Nanobody design against a Flavobacteriales sulfurtransferase

The target is a sulfurtransferase from Flavobacteriales, possibly a single domain of the protein. Its site is mostly helical, with loop residues along one edge.

Target sequence: MKATIIDVRTVEEFKQSSVQGSLNIPVQEIVQHAEEIKNMEGPIIFCCKSGHRSGLATDYFKGLGVDCSNGGSWLDLM

Starting nanobody (VHH): EVQLVESGGGLVRAGGSLRLSCAASLRTSSIIISFMGWFRQDPGKEREFVAAISLSNDATSYPDSVKGRFTISKDNARNAVYLQMNNLKPEDTAVYYCAVLADDGEDDEYYYYWGQGTQVTVSS

Predicted complex (target, then binder):
């Protein structure tokens, strides 16, 4: 089953370089996008620069019942 | 760095109320907080999200287990969030943790901080 990768870095960081096929939802906007993310199919892997932003996103969405994991740095998913 | 100070926990009977507080002390004015919220955990169980509030607007988020009973609020001037817990049930018993995500402007890096936790015990 193919996972959806969500990069929670800023738009500027994502535009500069990112994992091909990944989505960008900056961590500052995850509360506003919670319903959209909850409705996504399959496992979600959150990533960011070093794992801090994606760690928070993972804890938050796991608490909302989303099947997700912390992928750490986007460089590790390339 | 960020230091978190949590307070407001304690022992309460079912149906009662508690108000938790979490304040973040920032070492420098260049630190920007991106997220503040509450989680809870019992020993041997997974961490459970409890409440979050957007710091850029007033959007709030709660899981179904606490919706309608818990209310998060913020004080941006003090870098603080509060959790009003009403109609408490024994299953709300847990250690409640404040969680913060902060932007340290020095190295374009974000850091995820947790408090020490405050015990909430709800007796029947």
């Amino acid at each position: 089953m193919k996972a959806t990768i969500i990069d929670v870095r800023t738009v500027e960081e994502f535009k500069q370089s990112s994992v091909q096929g990944s989505l960008n939802i900056p961590v500052q906007e995850i509360v506003q996008h919670a319903e959209e993310i909850k409705n996504m199919e399959g496992p979600i892997i959150f990533c960011c620069k070093s794992g801090h932003r994606s760690g928070l996103a993972t804890d938050y969405f796991k608490g909302l019942g989303v099947d997700c994991s912390n992928g750490g740095s986007w460089l590790d998913l390339m | 760095e960020v230091q978190l100070v949590e307070s407001g926990g304690g022992l309460v009977r079912a149906g009662g109320s508690l108000r938790l507080s979490c304040a973040a002390s920032l070492r420098t004015s260049s630190i920007i907080i991106s997220f503040m919220g509450w989680f809870r955990q019992d020993p041997g169980k997974e961490r459970e999200f409890v409440a979050a509030i957007s710091l850029s607007n007033d959007a709030t988020s709660y899981p179904d287990s606490v919706k309608g009973r818990f209310t998060i609020s913020k004080d941006n001037a003090r870098n603080a969030v509060y959790l009003q817990m009403n109609n408490l049930k024994p299953e709300d018993t847990a250690v409640y943790y404040c969680a913060v995500l902060a932007d340290d402007g020095e190295d374009d890096e974000y850091y995820y901080y947790w408090g020490q936790g405050t015990q909430v015990t709800v007796s029947s």

Both chains are numbered sequentially, without an antibody numbering scheme. All structures and outcomes here are computed predictions, and nothing was measured.

The target presents V27, Q28, V31, Q32, H52, R53, G55, L56, D59, Y60, G63 and L64 on helices, and T10, K49 and S50 on loops. At the start, the binder's CDR3 lies against target V27 and the stretch from K49 to D59. Binder F35 in CDR1 rests on target L56, S61 in CDR2 hydrogen-bonds to target Y60, and framework residues F39, R47 and F49 meet the target between D59 and L64. All mutations are in the binder, and each mutant is made from and compared with the best design so far.

The first mutant, A52V with S61G in CDR2, ranks better than the start. Valine packs against target Y60, which alanine only grazed, while glycine gives up the serine's hydrogen bond to that ring. Binder F35 also gains contact with target V27 and Q28, and binder N57 bonds to target Q32. Fuller nonpolar packing may outweigh the lost bond. Both mutations are kept.

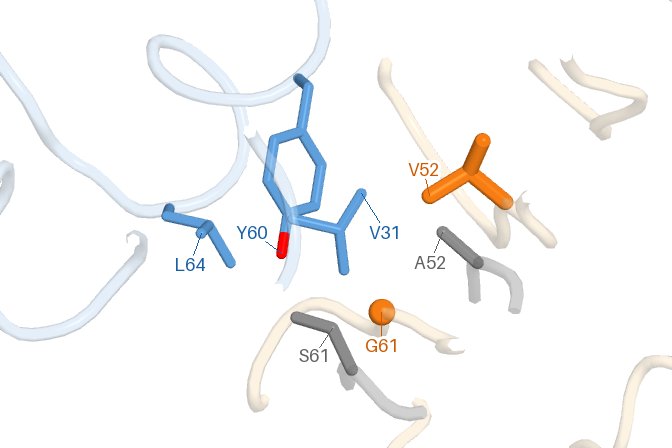
A52V and S61G beside target V31, Y60 and L64, with old side chains gray, new ones orange and target residues blue. In every panel, a dashed line is a polar contact in that particular model; the description keeps to bonds found in a majority of the models.

Y111F with Y112V, in CDR3, scores far below the best design so far. F111 still lies against target H52. Y112, however, made a backbone hydrogen bond to target H52, covered H52, G55, L56 and D59, and hydrogen-bonded to D59. The short valine keeps only the packing on H52, which makes it the likelier cause.

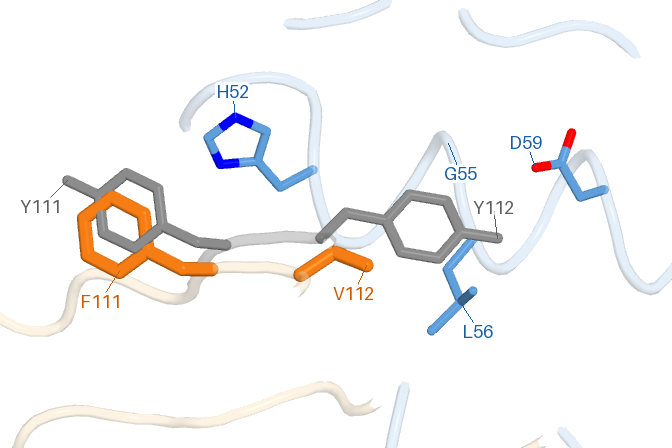
Y111F and Y112V with target H52, G55, L56 and D59.

The combination of L101Y and Y111H also ranks far worse. Binder L101 sat among target V27, H52, R53 and L56, and Y111 leaned on H52. Tyrosine may be too bulky for the leucine's place, but the mutant cannot be positioned on the target with confidence, so this is a guess.

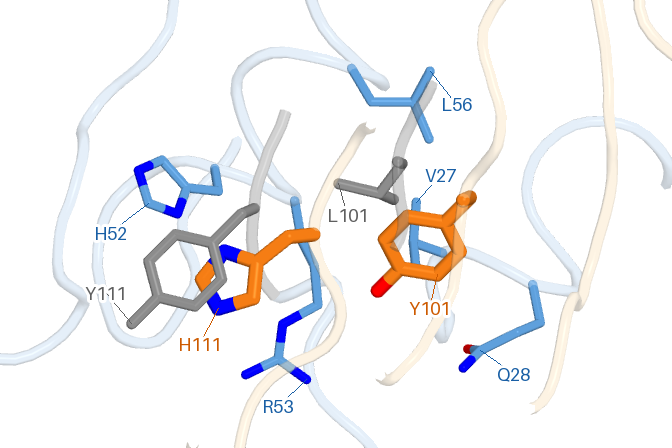
L101Y and Y111H near target V27, Q28, H52, R53 and L56.

With N57L and G61A, the nanobody is predicted to bind worse. Binder N57 hydrogen-bonded to target Q32 and the backbone of Q28, whereas leucine has no polar group and only brushes them. A61 adds packing on target Y60, but binder A59 comes away from target V31. A large nonpolar side chain may fit this polar edge poorly.

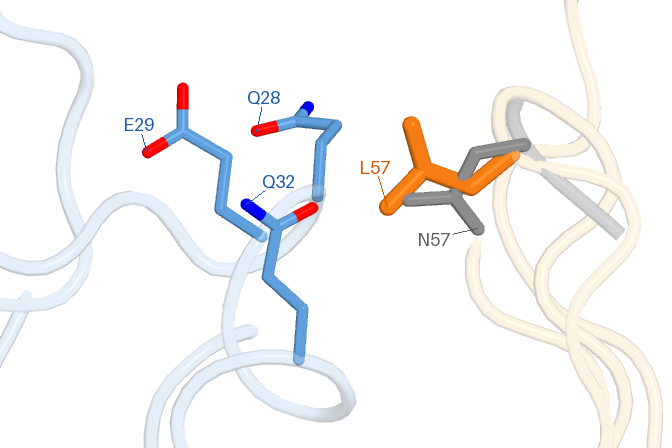
N57L beside target Q28, E29 and Q32.

G61R with E109D ranks worse. Arginine packs on target V31 and Y60 and forms a salt bridge with target E35. The shorter acid at 109 keeps its hydrogen bond to target S50 and trades a salt bridge with K49 for one with R53. Meanwhile, binder N57 loses target Q32 and binder A59 loses target V31, so the long arginine may be displacing CDR2.

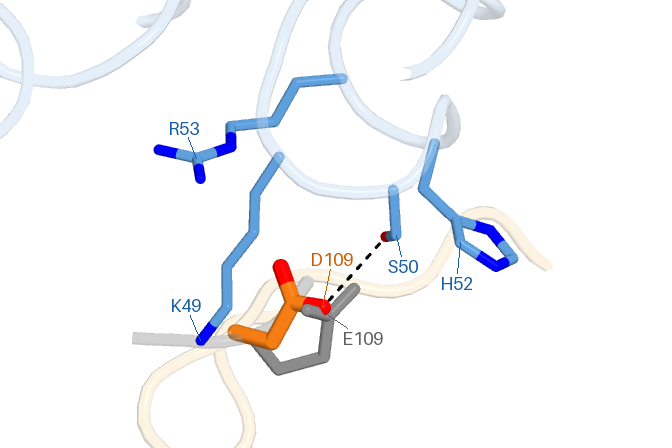
E109D with target K49, S50, H52 and R53.

A mutant carrying S34Y and Y112F scores far below the best design so far. Binder position 34, in CDR1, goes from grazing target Q28 to having no stable contact. F112 lacks the hydroxyl that could bond to target D59 and retains only packing on L56, and binder E109 loses its salt bridge to target K49. The hydroxyl may help seat the whole loop.

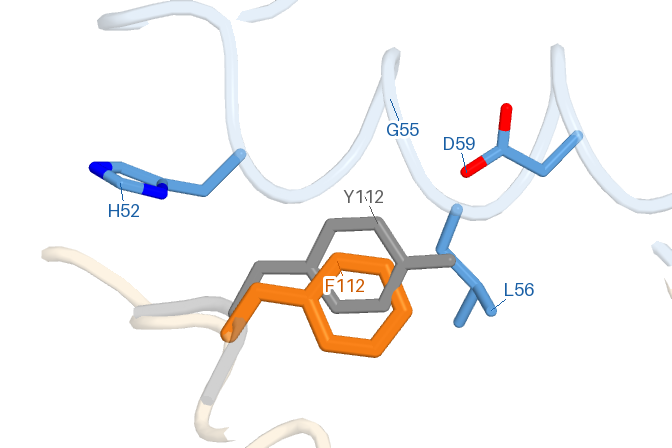
Y112F against target H52, G55, L56 and D59.

S34V with E109D is predicted to bind better, and both mutations are carried forward. V34 makes no lasting contact with the target. D109 keeps the packing on target K49 and the hydrogen bond to S50 but lacks the K49 salt bridge, so the contacts do not explain the gain. The result does suggest that G61R was the liability in the earlier mutant containing E109D.

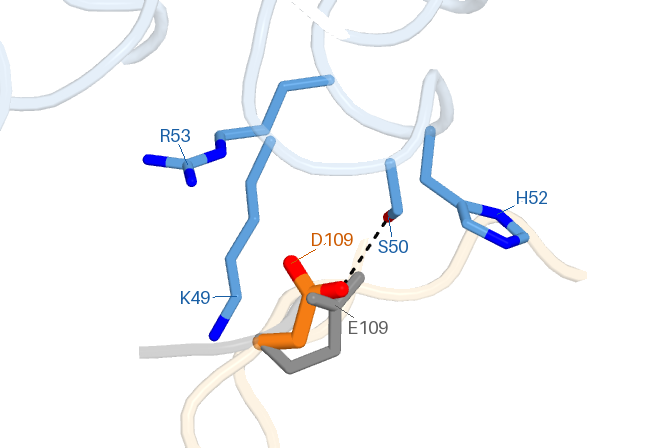
E109D beside target K49, S50, H52 and R53.

T60L with G61S ranks better and becomes the best design so far. Leucine, like the threonine before it, only skims target V31. The restored serine packs on target Y60 and hydrogen-bonds to it again, and binder F49 regains target L64. This hints that the first mutant gained from A52V more than from losing the serine, although neither was tried alone.

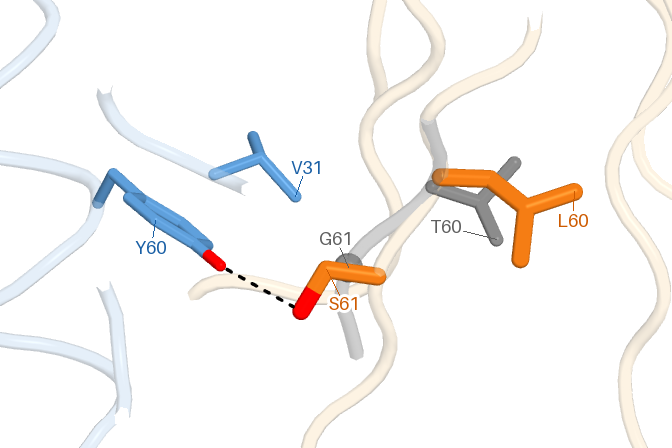
T60L and G61S near target V31 and Y60.

D109N with Y110N is predicted to bind far worse. In the best design so far, D109 bonds to target S50 and also reaches R53 with a salt bridge. Neutral asparagine makes just a hydrogen bond to K49. N110 still touches target R53 but loses the tyrosine's hydrogen bond to Q28, and binder D108 loses its backbone bond to target K49. Removing an acid from beside two basic residues is plausibly costly, as is removing the ring.

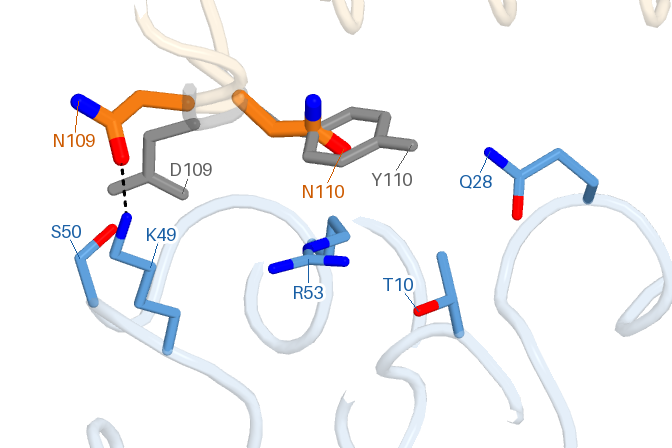
D109N and Y110N with target T10, Q28, K49, S50 and R53.

The pair F35W and Y112R ranks far worse. Binder F35 spanned target V27, Q28, V31 and L56, but the larger tryptophan contacts only L56. R112 hydrogen-bonds to target H52 and packs on H52 and L56, yet loses G55 and makes no salt bridge with D59. A few new contacts elsewhere apparently do not compensate.

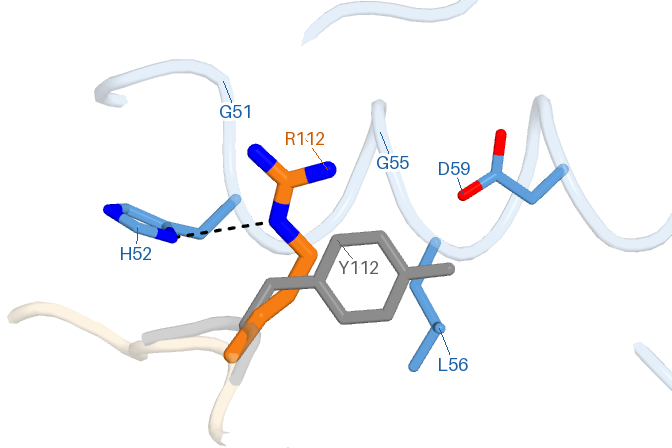
Y112R among target G51, H52, G55, L56 and D59.

Y110N with Y111F scores far below the best design so far. F111 packs on target H52 as tyrosine did, while N110 again stays on target R53 without reaching Q28. The loss therefore seems to lie mainly at position 110.

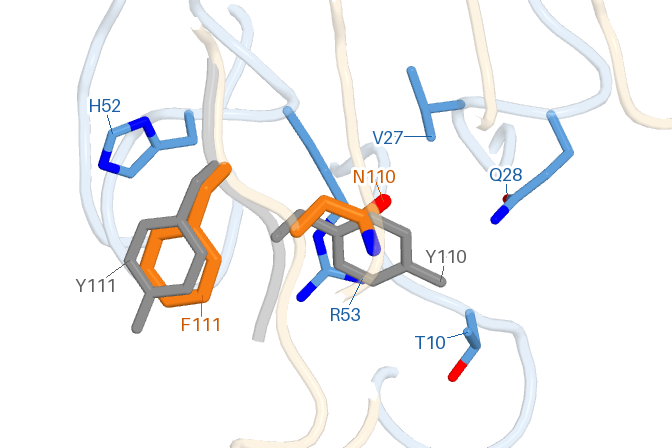
Y110N and Y111F near target T10, V27, Q28, H52 and R53.

F35Y with Y111F ranks about the same, and neither mutation is kept. Y35 preserves the phenylalanine's packing and adds hydrogen bonds to the backbone of target V27 and Q28. F111 stays on target H52, while binder D109 loses its salt bridge with target R53. Unless opposing effects cancel, either ring serves at both positions, which points further to the partners of Y111F as the cause of the earlier drops.

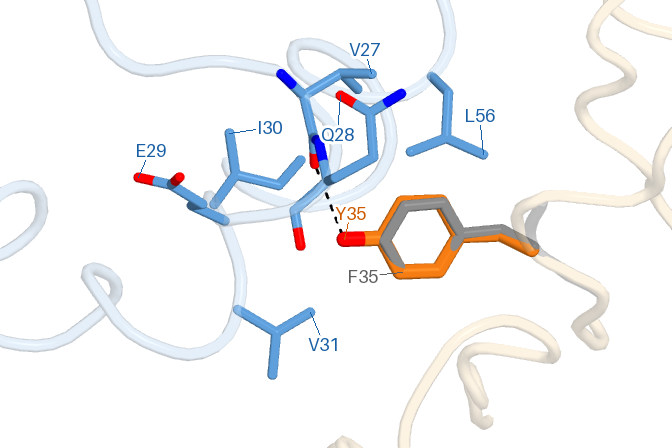
F35Y beside target V27, Q28, E29, I30, V31 and L56.

With F35L and Y112R, predicted binding is worse. Leucine, like tryptophan, holds only target L56. R112 keeps the backbone bond to target H52 and packs on H52, G55 and L56, but again misses D59. The drop is smaller than with F35W, perhaps because leucine is easier to accommodate.

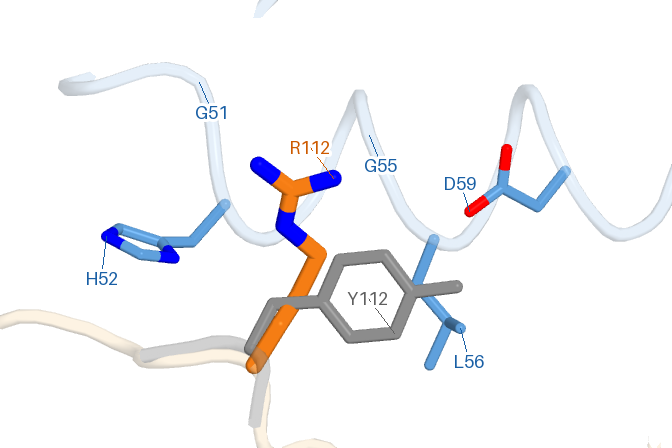
Y112R with target G51, H52, G55, L56 and D59.

Y110F with Y111N ranks far worse. Phenylalanine still lies on target R53 but has no hydroxyl to offer Q28, and asparagine at 111 has almost no contact with target H52. A hydrogen bond and a ring contact go together, so their separate costs are unknown.

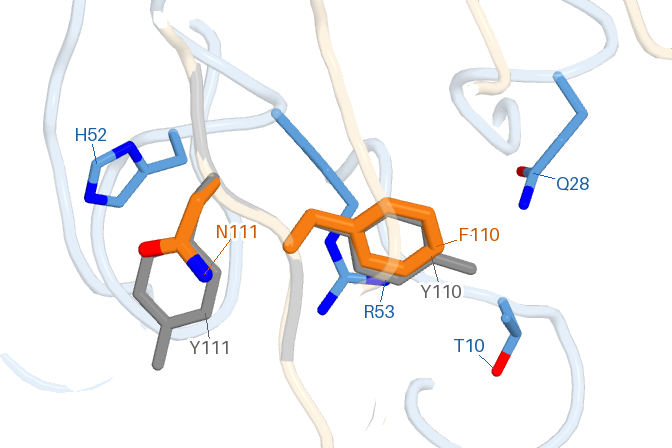
Y110F and Y111N near target T10, Q28, H52 and R53.

Y110F with Y112F is predicted to bind far worse. The two tyrosines hydrogen-bonded to target Q28 and D59, respectively, and without their hydroxyls no reliable binding arrangement emerges. Rings alone seem insufficient to anchor CDR3.

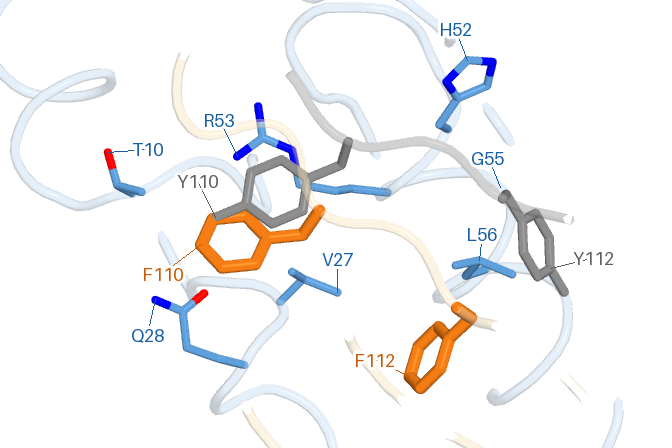
Y110F and Y112F with target T10, V27, Q28, H52, R53, G55 and L56.

N57G with G105L scores above the best design so far, and both mutations are kept. By this stage binder N57 only grazes target Q28 and Q32, so glycine gives up little. Neither G57 nor position 105 in CDR3 holds a steady target contact. The gain may come from loop shape, but the contacts do not account for it.

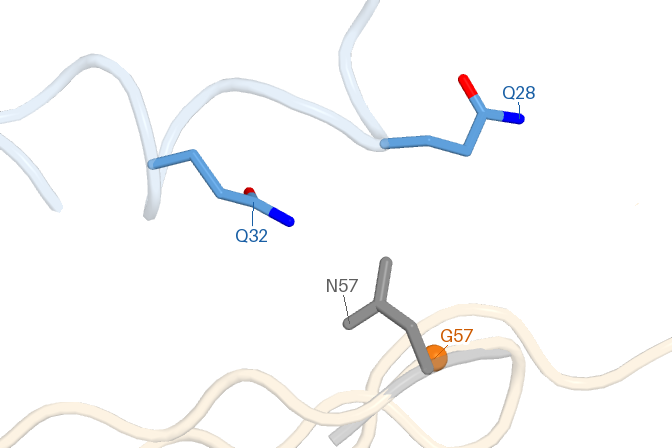
N57G beside target Q28 and Q32.

That mutant is the best design overall. It carries S34V, A52V, N57G, T60L, G105L and E109D, with serine back at 61. It ranks far better than the start, and its interface is predicted with confidence.

Final nanobody: EVQLVESGGGLVRAGGSLRLSCAASLRTSSIIIVFMGWFRQDPGKEREFVAVISLSGDALSYPDSVKGRFTISKDNARNAVYLQMNNLKPEDTAVYYCAVLADDLEDDDYYYYWGQGTQVTVSS

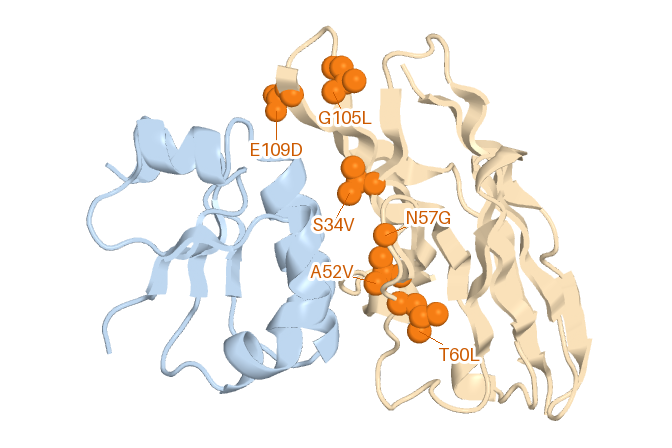
The final complex, with the target pale blue, the binder pale orange and side chains that differ from the start as orange spheres.

The predictions favor a binder that keeps its CDR3 core: tyrosine at 112 to cover target H52, G55 and L56 and bond to D59, tyrosine at 110 to lie on target R53 and bond to Q28, and tyrosine or phenylalanine at 111 against target H52. They also favor an acid at 109 near target K49, S50 and R53, and leucine at 101 against target V27, R53 and L56. Binder position 35 suits phenylalanine or tyrosine spanning target V27, Q28, V31 and L56. Around target Y60, the best design uses V52, a hydrogen-bonding S61 and framework F49, which also covers target G63 and L64.

The predictions weigh against replacing Y110 or Y112, even with phenylalanine, and against neutralizing 109. Tryptophan or leucine at 35, leucine at 57, arginine at 61, tyrosine at 101 and histidine or asparagine at 111 also appear only in mutants that rank worse. Because every mutation came paired with another, these preferences are inferences, and the gains come from changes around the edge of an otherwise preserved core.